The target was a cyclophilin-like domain-containing protein from Bacillota. Its binding site was made up mostly of strands and loops, with aromatic side chains set among polar and charged ones.

Target sequence: MKKKFFVFLILVGLGTVLLRNENTQTQKERGENEMKKITLKIGNREFTAHLENNETVTEWMNLLPLTIEMEDYSGFEKVGSLTMNLSRNDHQTTTKPGDIVLYNGNQIVIFYGSNSWSYTKIGAIDDMSGWKETLGNGNVIVTFSAKEDNQ

The starting design was a 92-residue minibinder that met this site with two helices.

Starting sequence: SLEEYDEILEELDELTEAVIEFGAAVGNAINEQEEEALEELEEEGLDTEEAVEEVKEYFRGIIDAAGDAQMAINKSIGKAREATRKAKKAAQ

The structures and binding effects described here were computed rather than measured, and may be mistaken. Each design was made from the running best, initially the starting sequence, and its substitutions were kept only if the prediction improved. Residues belong to the binder unless identified as the target's.

## Design 1: Arg85Lys

Arg85, late in helix 2, rested against target Asn137. The Arg85Lys variant was predicted to associate less readily than the running best. Lysine only grazed that asparagine, while Lys75 lost its packing against target Glu71 and Ile77 against target Ser74. Since the charge was conserved, arginine's reach or broad tip probably mattered.

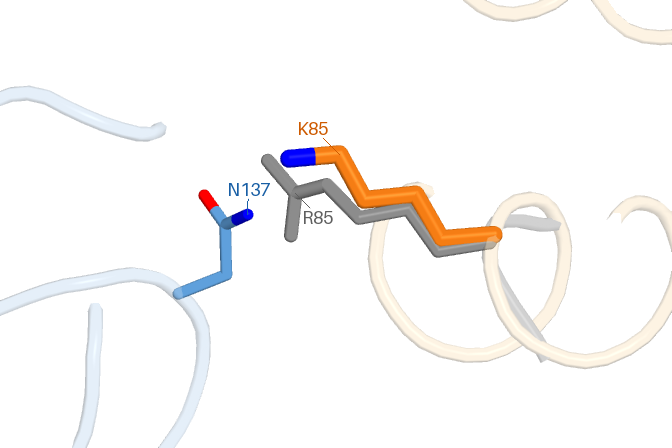
Arg85Lys beside target Asn137, with the old side chain in gray overlaid on the new pose, the new one in orange and the target residue in blue. Dashes in these pictures mark polar contacts in a single prediction; the discussion ignores those that don't recur across predictions.

## Design 2: Gly67Met

Gly67, in helix 2, hydrogen-bonded through its backbone to target Tyr103. Gly67Met was predicted to be strongly affinity-reducing. No reliable bound arrangement emerged. Glycine lets a helix lie very close to another surface, and there was probably no room for methionine.

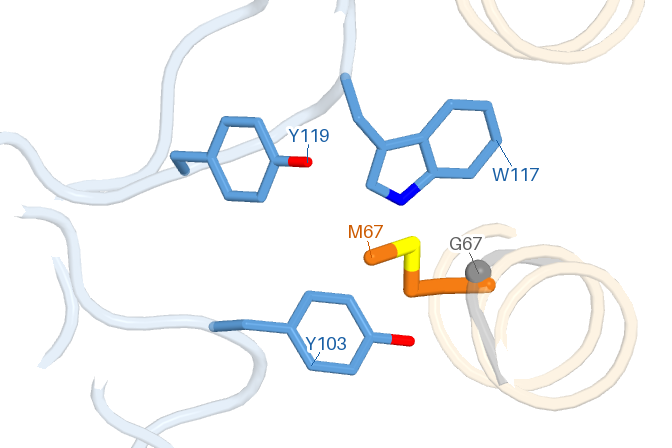
Gly67Met superimposed on the earlier pose, with target Tyr103, Trp117 and Tyr119.

## Design 3: Thr16Asn/Ala24Arg

In helix 1, Thr16 hydrogen-bonded to target Ser74 and lay against target Phe76, while Ala24 brushed target Gln92 and Ser116. Introducing Thr16Asn/Ala24Arg decreased the binder's predicted affinity. Asn16 kept the ring contact without the hydrogen bond, and Arg24 made only glancing contacts. The binder shifted, and Asn74 lost its packing and backbone bond with target Ser74. Loosening around that serine may explain the decline, though either substitution could have caused it.

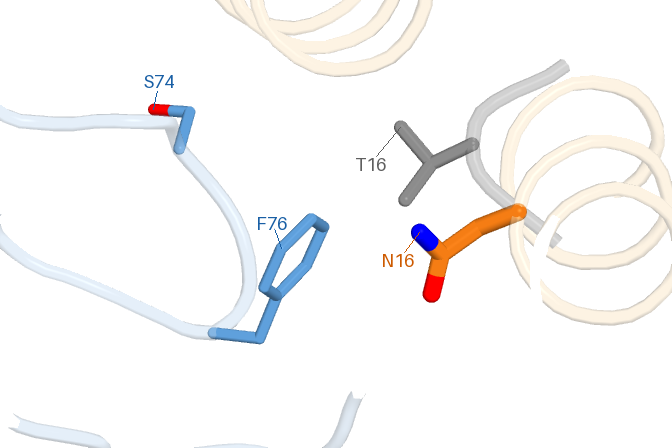
Thr16Asn with target Ser74 and Phe76.

## Design 4: Gly67Phe/Asn74Tyr

Gly67 bonded to target Tyr103. Further along helix 2, Asn74 nestled among target Tyr73, Ser74 and Phe76, sharing a backbone hydrogen bond with the serine. The Gly67Phe/Asn74Tyr variant was predicted to associate far less readily than the running best. It could not be placed reliably. Crowding at position 67 would agree with Gly67Met, but the tyrosine's own effect remained unknown.

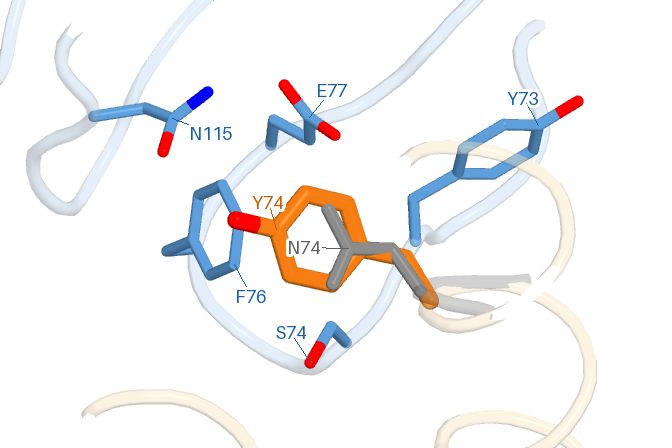
Asn74Tyr superimposed on the earlier pose, with target Tyr73, Ser74, Phe76, Glu77 and Asn115.

## Design 5: Ala24Trp

Ala24 made only faint contact with target Gln92 and Ser116. Ala24Trp was computed to be strongly affinity-reducing. The tryptophan did lie against target Ser116, so the contacts alone did not explain the loss. Its large ring may have been awkward to accommodate beside this polar patch.

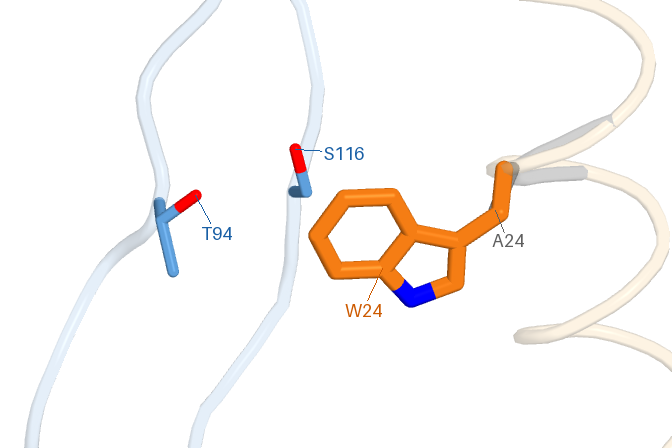
Ala24Trp in the new pose, with target Thr94 and Ser116.

## Design 6: Ile63Met/Lys75Val

In helix 2, Ile63 leaned on target Trp117, while Lys75 lay against target Glu71 and Tyr73 and formed a salt bridge with the glutamate. Introducing Ile63Met/Lys75Val greatly decreased the modelled affinity. No dependable complex was obtained. Valine cannot form a salt bridge and suits helices poorly, which offered a plausible reason, although methionine may have contributed.

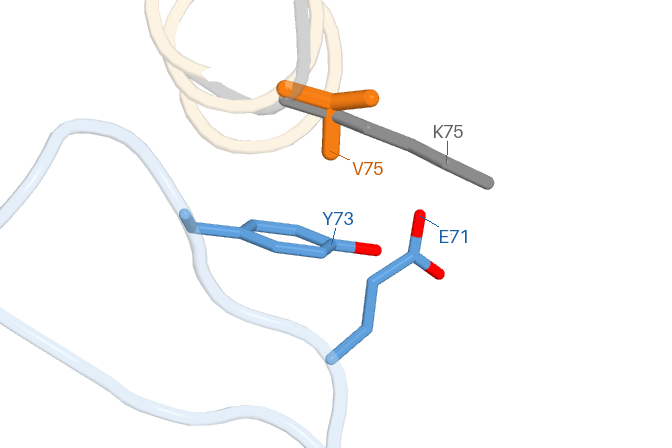
Lys75Val superimposed on the earlier pose, with target Glu71 and Tyr73.

## Design 7: Gln70Glu

Gln70, in helix 2, skimmed target Asn115 and Trp117. The Gln70Glu variant was predicted to associate about as readily as the running best, and was not kept. The binder shifted, and Glu70 hydrogen-bonded to target Asn115. Such a bond replaces bonds to water, which may be why it brought no clear gain.

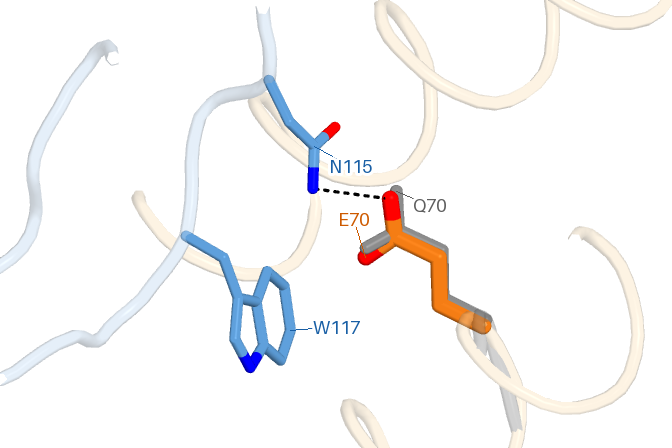
Gln70Glu in the new pose, with target Asn115 and Trp117.

## Design 8: Met71Arg/Arg85Leu

Met71, midway along helix 2, sat against target Tyr73, Val79 and Tyr103, and Arg85 against target Asn137. The prediction marked Met71Arg/Arg85Leu as affinity-reducing. In a shifted pose, Arg71 gained a salt bridge to target Glu77 and a hydrogen bond to target Gln107, but left the valine. Leu85 found no steady partner, and Lys75 and Ile77 lost the same packing as with Arg85Lys. Removing Arg85 might therefore have been enough, though charge in a hydrophobic patch can also be costly.

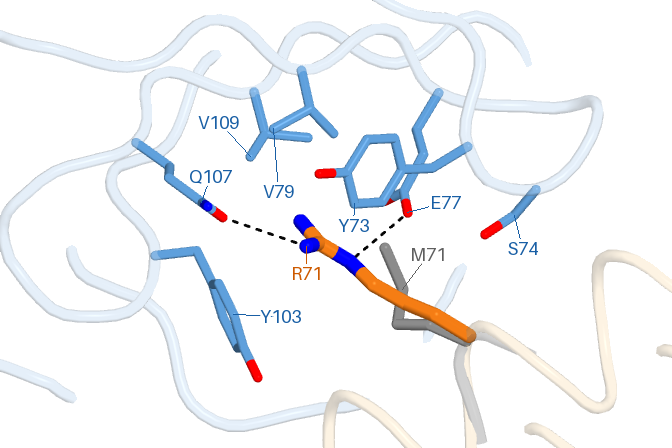
Met71Arg in the new pose, with target residues including Tyr73, Glu77, Val79, Tyr103 and Gln107.

## Design 9: Ala24Leu/Asp68Gln

Ala24 lightly touched target Gln92 and Ser116, while Asp68, in helix 2, hydrogen-bonded to target Tyr103 through both backbone and side chain. Introducing Ala24Leu/Asp68Gln sharply decreased the expected affinity. The bound geometry was too uncertain to interpret. Bulk at position 24 may have hurt, as with tryptophan, or the longer glutamine may have disturbed the hydrogen bonds.

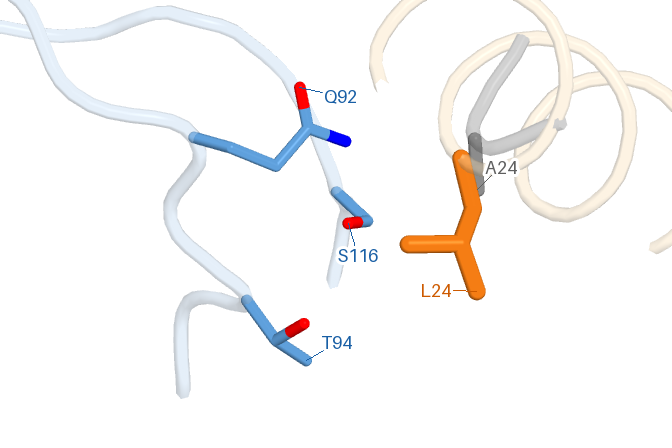
Ala24Leu superimposed on the earlier pose, with target Gln92, Thr94 and Ser116.

## Design 10: Ile63Phe

Ile63 contacted the ring of target Trp117. The Ile63Phe variant was computed to associate about as readily as the running best. Phenylalanine kept that contact and reached target Ser118, while a shift brought Glu40 against target Lys3 and Arg81 against target Ser74. Either hydrophobic side chain apparently covered the tryptophan adequately, and isoleucine stayed.

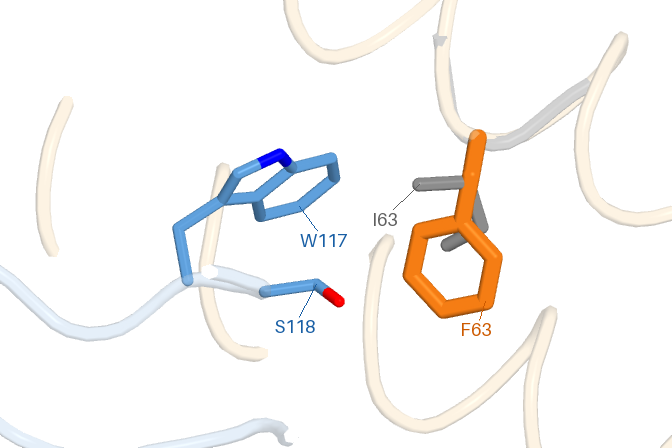
Ile63Phe in the new pose, with target Trp117 and Ser118.

## Design 11: Ala24Gly/Arg85Lys

Ala24 lay just within reach of target Gln92 and Ser116, and Arg85 rested on target Asn137. Ala24Gly/Arg85Lys was predicted to be strongly affinity-reducing. Gly24 kept the faint contacts and Lys85 hydrogen-bonded to the asparagine, but Lys75 and Ile77 again lost packing. The decline exceeded that of Arg85Lys alone, suggesting an added cost from glycine, perhaps a less stable helix 1.

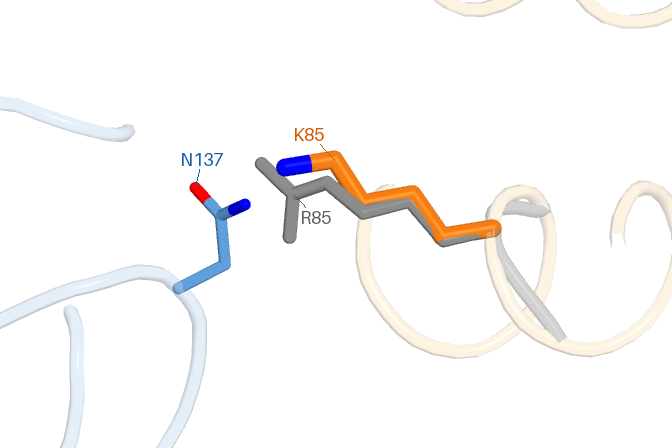
Arg85Lys in the double variant's pose, with target Asn137.

## Design 12: Arg60Tyr

Arg60, in helix 2, lay against target Arg88 despite their like charges. Introducing Arg60Tyr decreased the predicted affinity. Tyrosine contacted target Arg88 and Asp90. As the binder moved, Gln70 gained hydrogen bonds to target Asn115 and Ser116, and Lys75 lost its packing on target Glu71. These mixed changes did not clearly explain why removing an apparent repulsion was unfavorable.

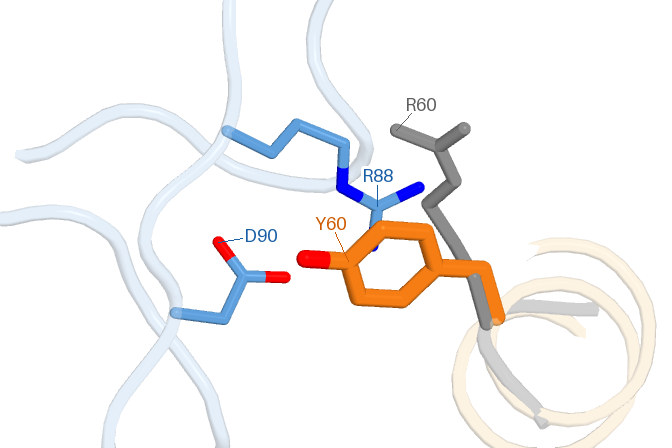
Arg60Tyr in the new pose, with target Arg88 and Asp90.

## Design 13: Gly61Glu/Met71Phe

Gly61, in helix 2, had no lasting target contact, whereas Met71 touched target Tyr73, Val79 and Tyr103. The Gly61Glu/Met71Phe variant was predicted to associate more readily than the running best, and replaced it.

Phe71 kept methionine's partners and added target Gln107. In the adjusted pose, Gln70 hydrogen-bonded to target Asn115 and Arg81 lay against target Ser74. A rigid ring plausibly fitted the tyrosine-lined patch better. Glu61 made no steady contact but could have stabilized the helix, so neither substitution could be given sole credit.

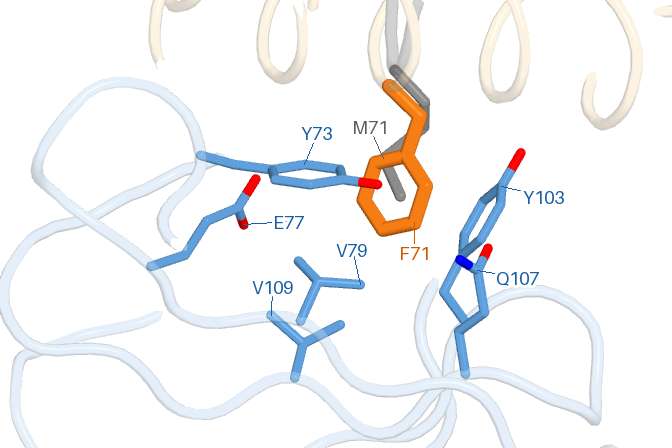
Met71Phe in the new pose, with target Tyr73, Glu77, Val79, Tyr103, Gln107 and Val109.

## Design 14: Asn31Leu/Gln70Arg

Asn31, in helix 1, hydrogen-bonded to target Gln92, as Gln70 now did to target Asn115. Asn31Leu/Gln70Arg was computed to be roughly affinity-neutral and was not kept. Leu31 settled against target Gln92 and Arg70 against target Trp117, while a shift gave Lys79 a salt bridge to target Glu71. These gains may have balanced the lost hydrogen bonds.

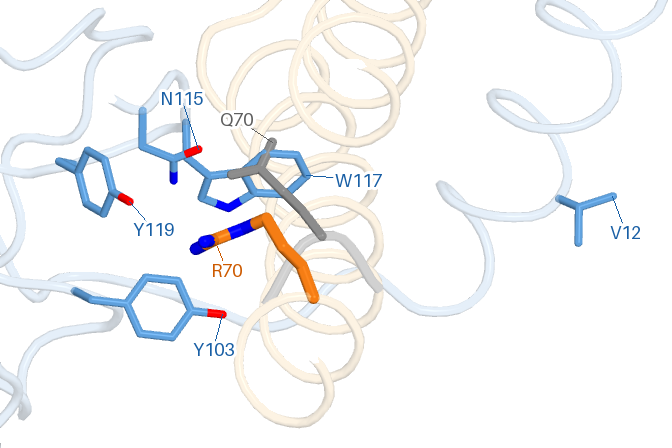
Gln70Arg with target Val12, Tyr103, Asn115, Trp117 and Tyr119.

## Design 15: Gly27Leu

Gly27, in helix 1, scarcely reached target Gln92 and Trp117. Introducing Gly27Leu increased the predicted affinity, and it joined Gly61Glu/Met71Phe in the running best. Leucine fitted against target Gln92, Trp117 and Ser118, and in the shifted pose Lys79 formed a salt bridge with target Glu71. Unlike Gly67, this glycine apparently faced spare room, which a hydrophobic, helix-favoring residue could fill.

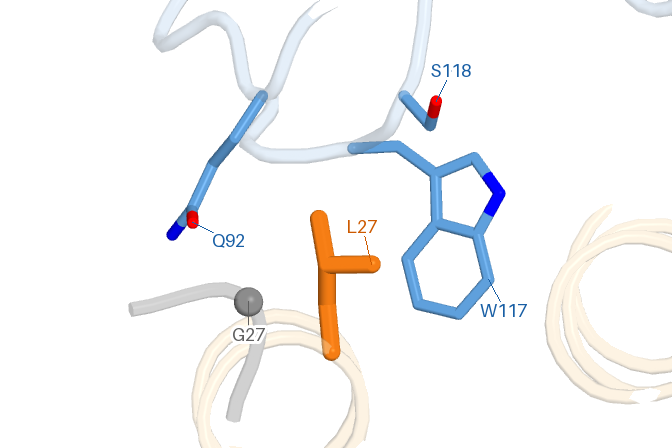
Gly27Leu with target Gln92, Trp117 and Ser118.

## Design 16: Gly78Ser

Gly78, in helix 2, grazed target Asp72 and Ser74. The Gly78Ser variant was expected to associate about as readily as the running best, so glycine stayed. Serine hydrogen-bonded to both residues' backbones and to the aspartate side chain. The binder moved, Arg81 bonded to the backbone of target Ser74, and Lys75 replaced Lys79 in the salt bridge to target Glu71. The cost of stripping water from these polar groups may have offset the new bonds.

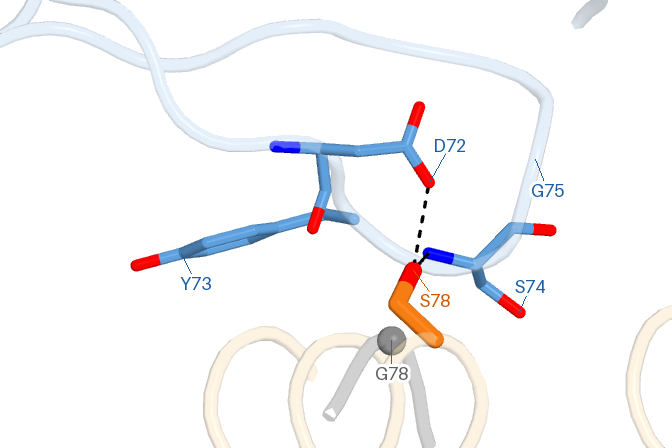
Gly78Ser with target Asp72, Tyr73, Ser74 and Gly75.

## Design 17: Glu40Phe/Lys75Val

Glu40, in helix 1, brushed target Lys2, Lys3 and Phe6, while Lys75 lay along target Glu71 and Tyr73. Glu40Phe/Lys75Val was modelled as strongly affinity-reducing. Phe40 met target Val7, and Val75 retained only the tyrosine. A shift brought Asp64 against target Asn104 but pulled Phe71 off target Val79, Tyr103 and Gln107, probably the main damage. Both designs containing Lys75Val fared very poorly, casting suspicion on valine without isolating it.

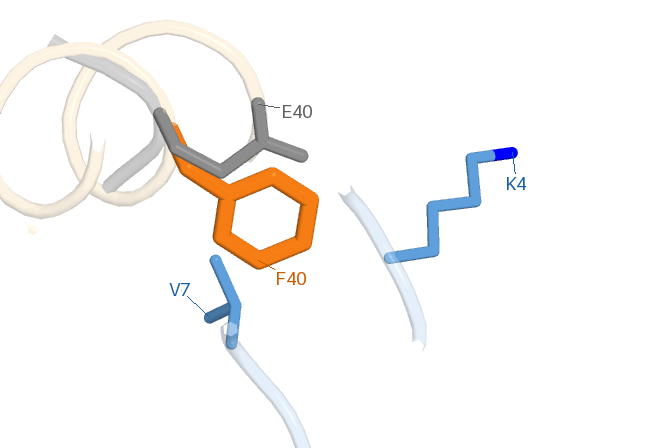
Glu40Phe in the new pose, with target Lys4 and Val7.

## Design 18: Gln70Pro

Gln70 hydrogen-bonded to target Asn115 from within helix 2. Introducing Gln70Pro decreased the computed affinity. Proline made no stable contact, and the binder shifted. Asp64 and Asp68 lost their backbone bonds to target Tyr103, and Ala66 left target Trp117, although Arg85 gained a hydrogen bond to target Asn137. Since designs with glutamate or arginine here had been neutral, the likely problem was proline distorting the helix.

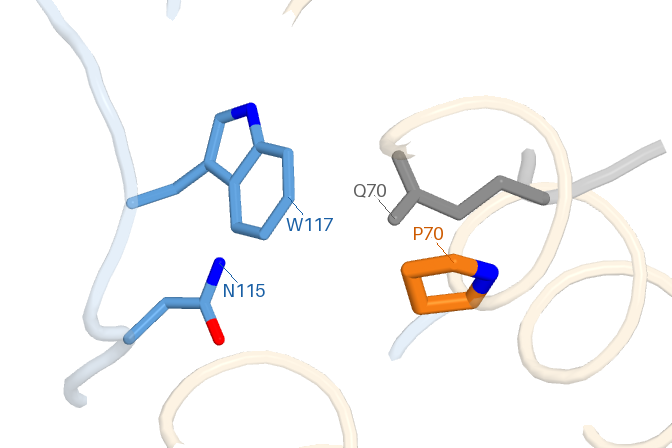
Gln70Pro with target Asn115 and Trp117.

## The overall best and its lessons

Design 15, carrying Gly27Leu/Gly61Glu/Met71Phe, was the overall best. It was predicted to bind far better than the starting design, and its interface was modelled with confidence.

Final sequence: SLEEYDEILEELDELTEAVIEFGAAVLNAINEQEEEALEELEEEGLDTEEAVEEVKEYFREIIDAAGDAQFAINKSIGKAREATRKAKKAAQ

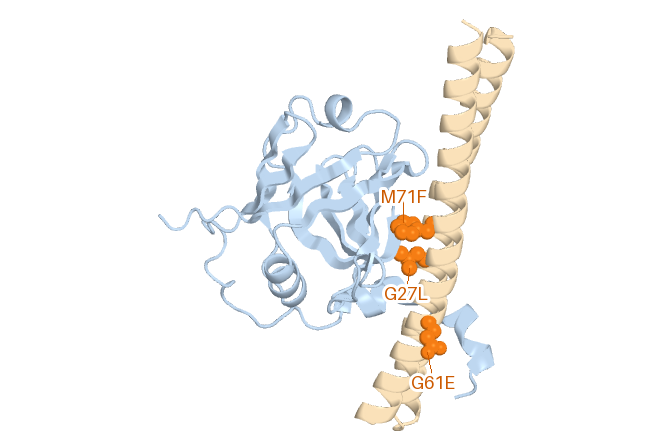
The whole final complex, with the target in pale blue, the binder in pale orange and the side chains of Leu27, Glu61 and Phe71 as orange spheres.

The predictions favored hydrophobic cover for the target's aromatic residues. This meant leucine at binder position 27 and isoleucine or phenylalanine at 63 beside target Trp117, and phenylalanine at 71, tested only with Glu61, against target Tyr73, Val79 and Tyr103. Thr16 and Ile20 covered target Phe76.

Around these contacts, the favored binder kept its polar partners: Asp64 for target Arg88, Asp68 for target Tyr103 and Asn74 for target Ser74, though none was tested alone. It also kept long, basic side chains at 60, 75 and 85. Position 70 accepted varied polar residues, but added hydrogen bonds there or at 78 brought no predicted gain by themselves.

The predictions argued against bulk in place of Gly67, against replacing Ala24 with either a large residue or glycine, against proline at 70 and, less certainly, against valine at 75. Overall they favored intact helices, lying close where the target left little room and offering hydrophobic side chains where there was space to fill.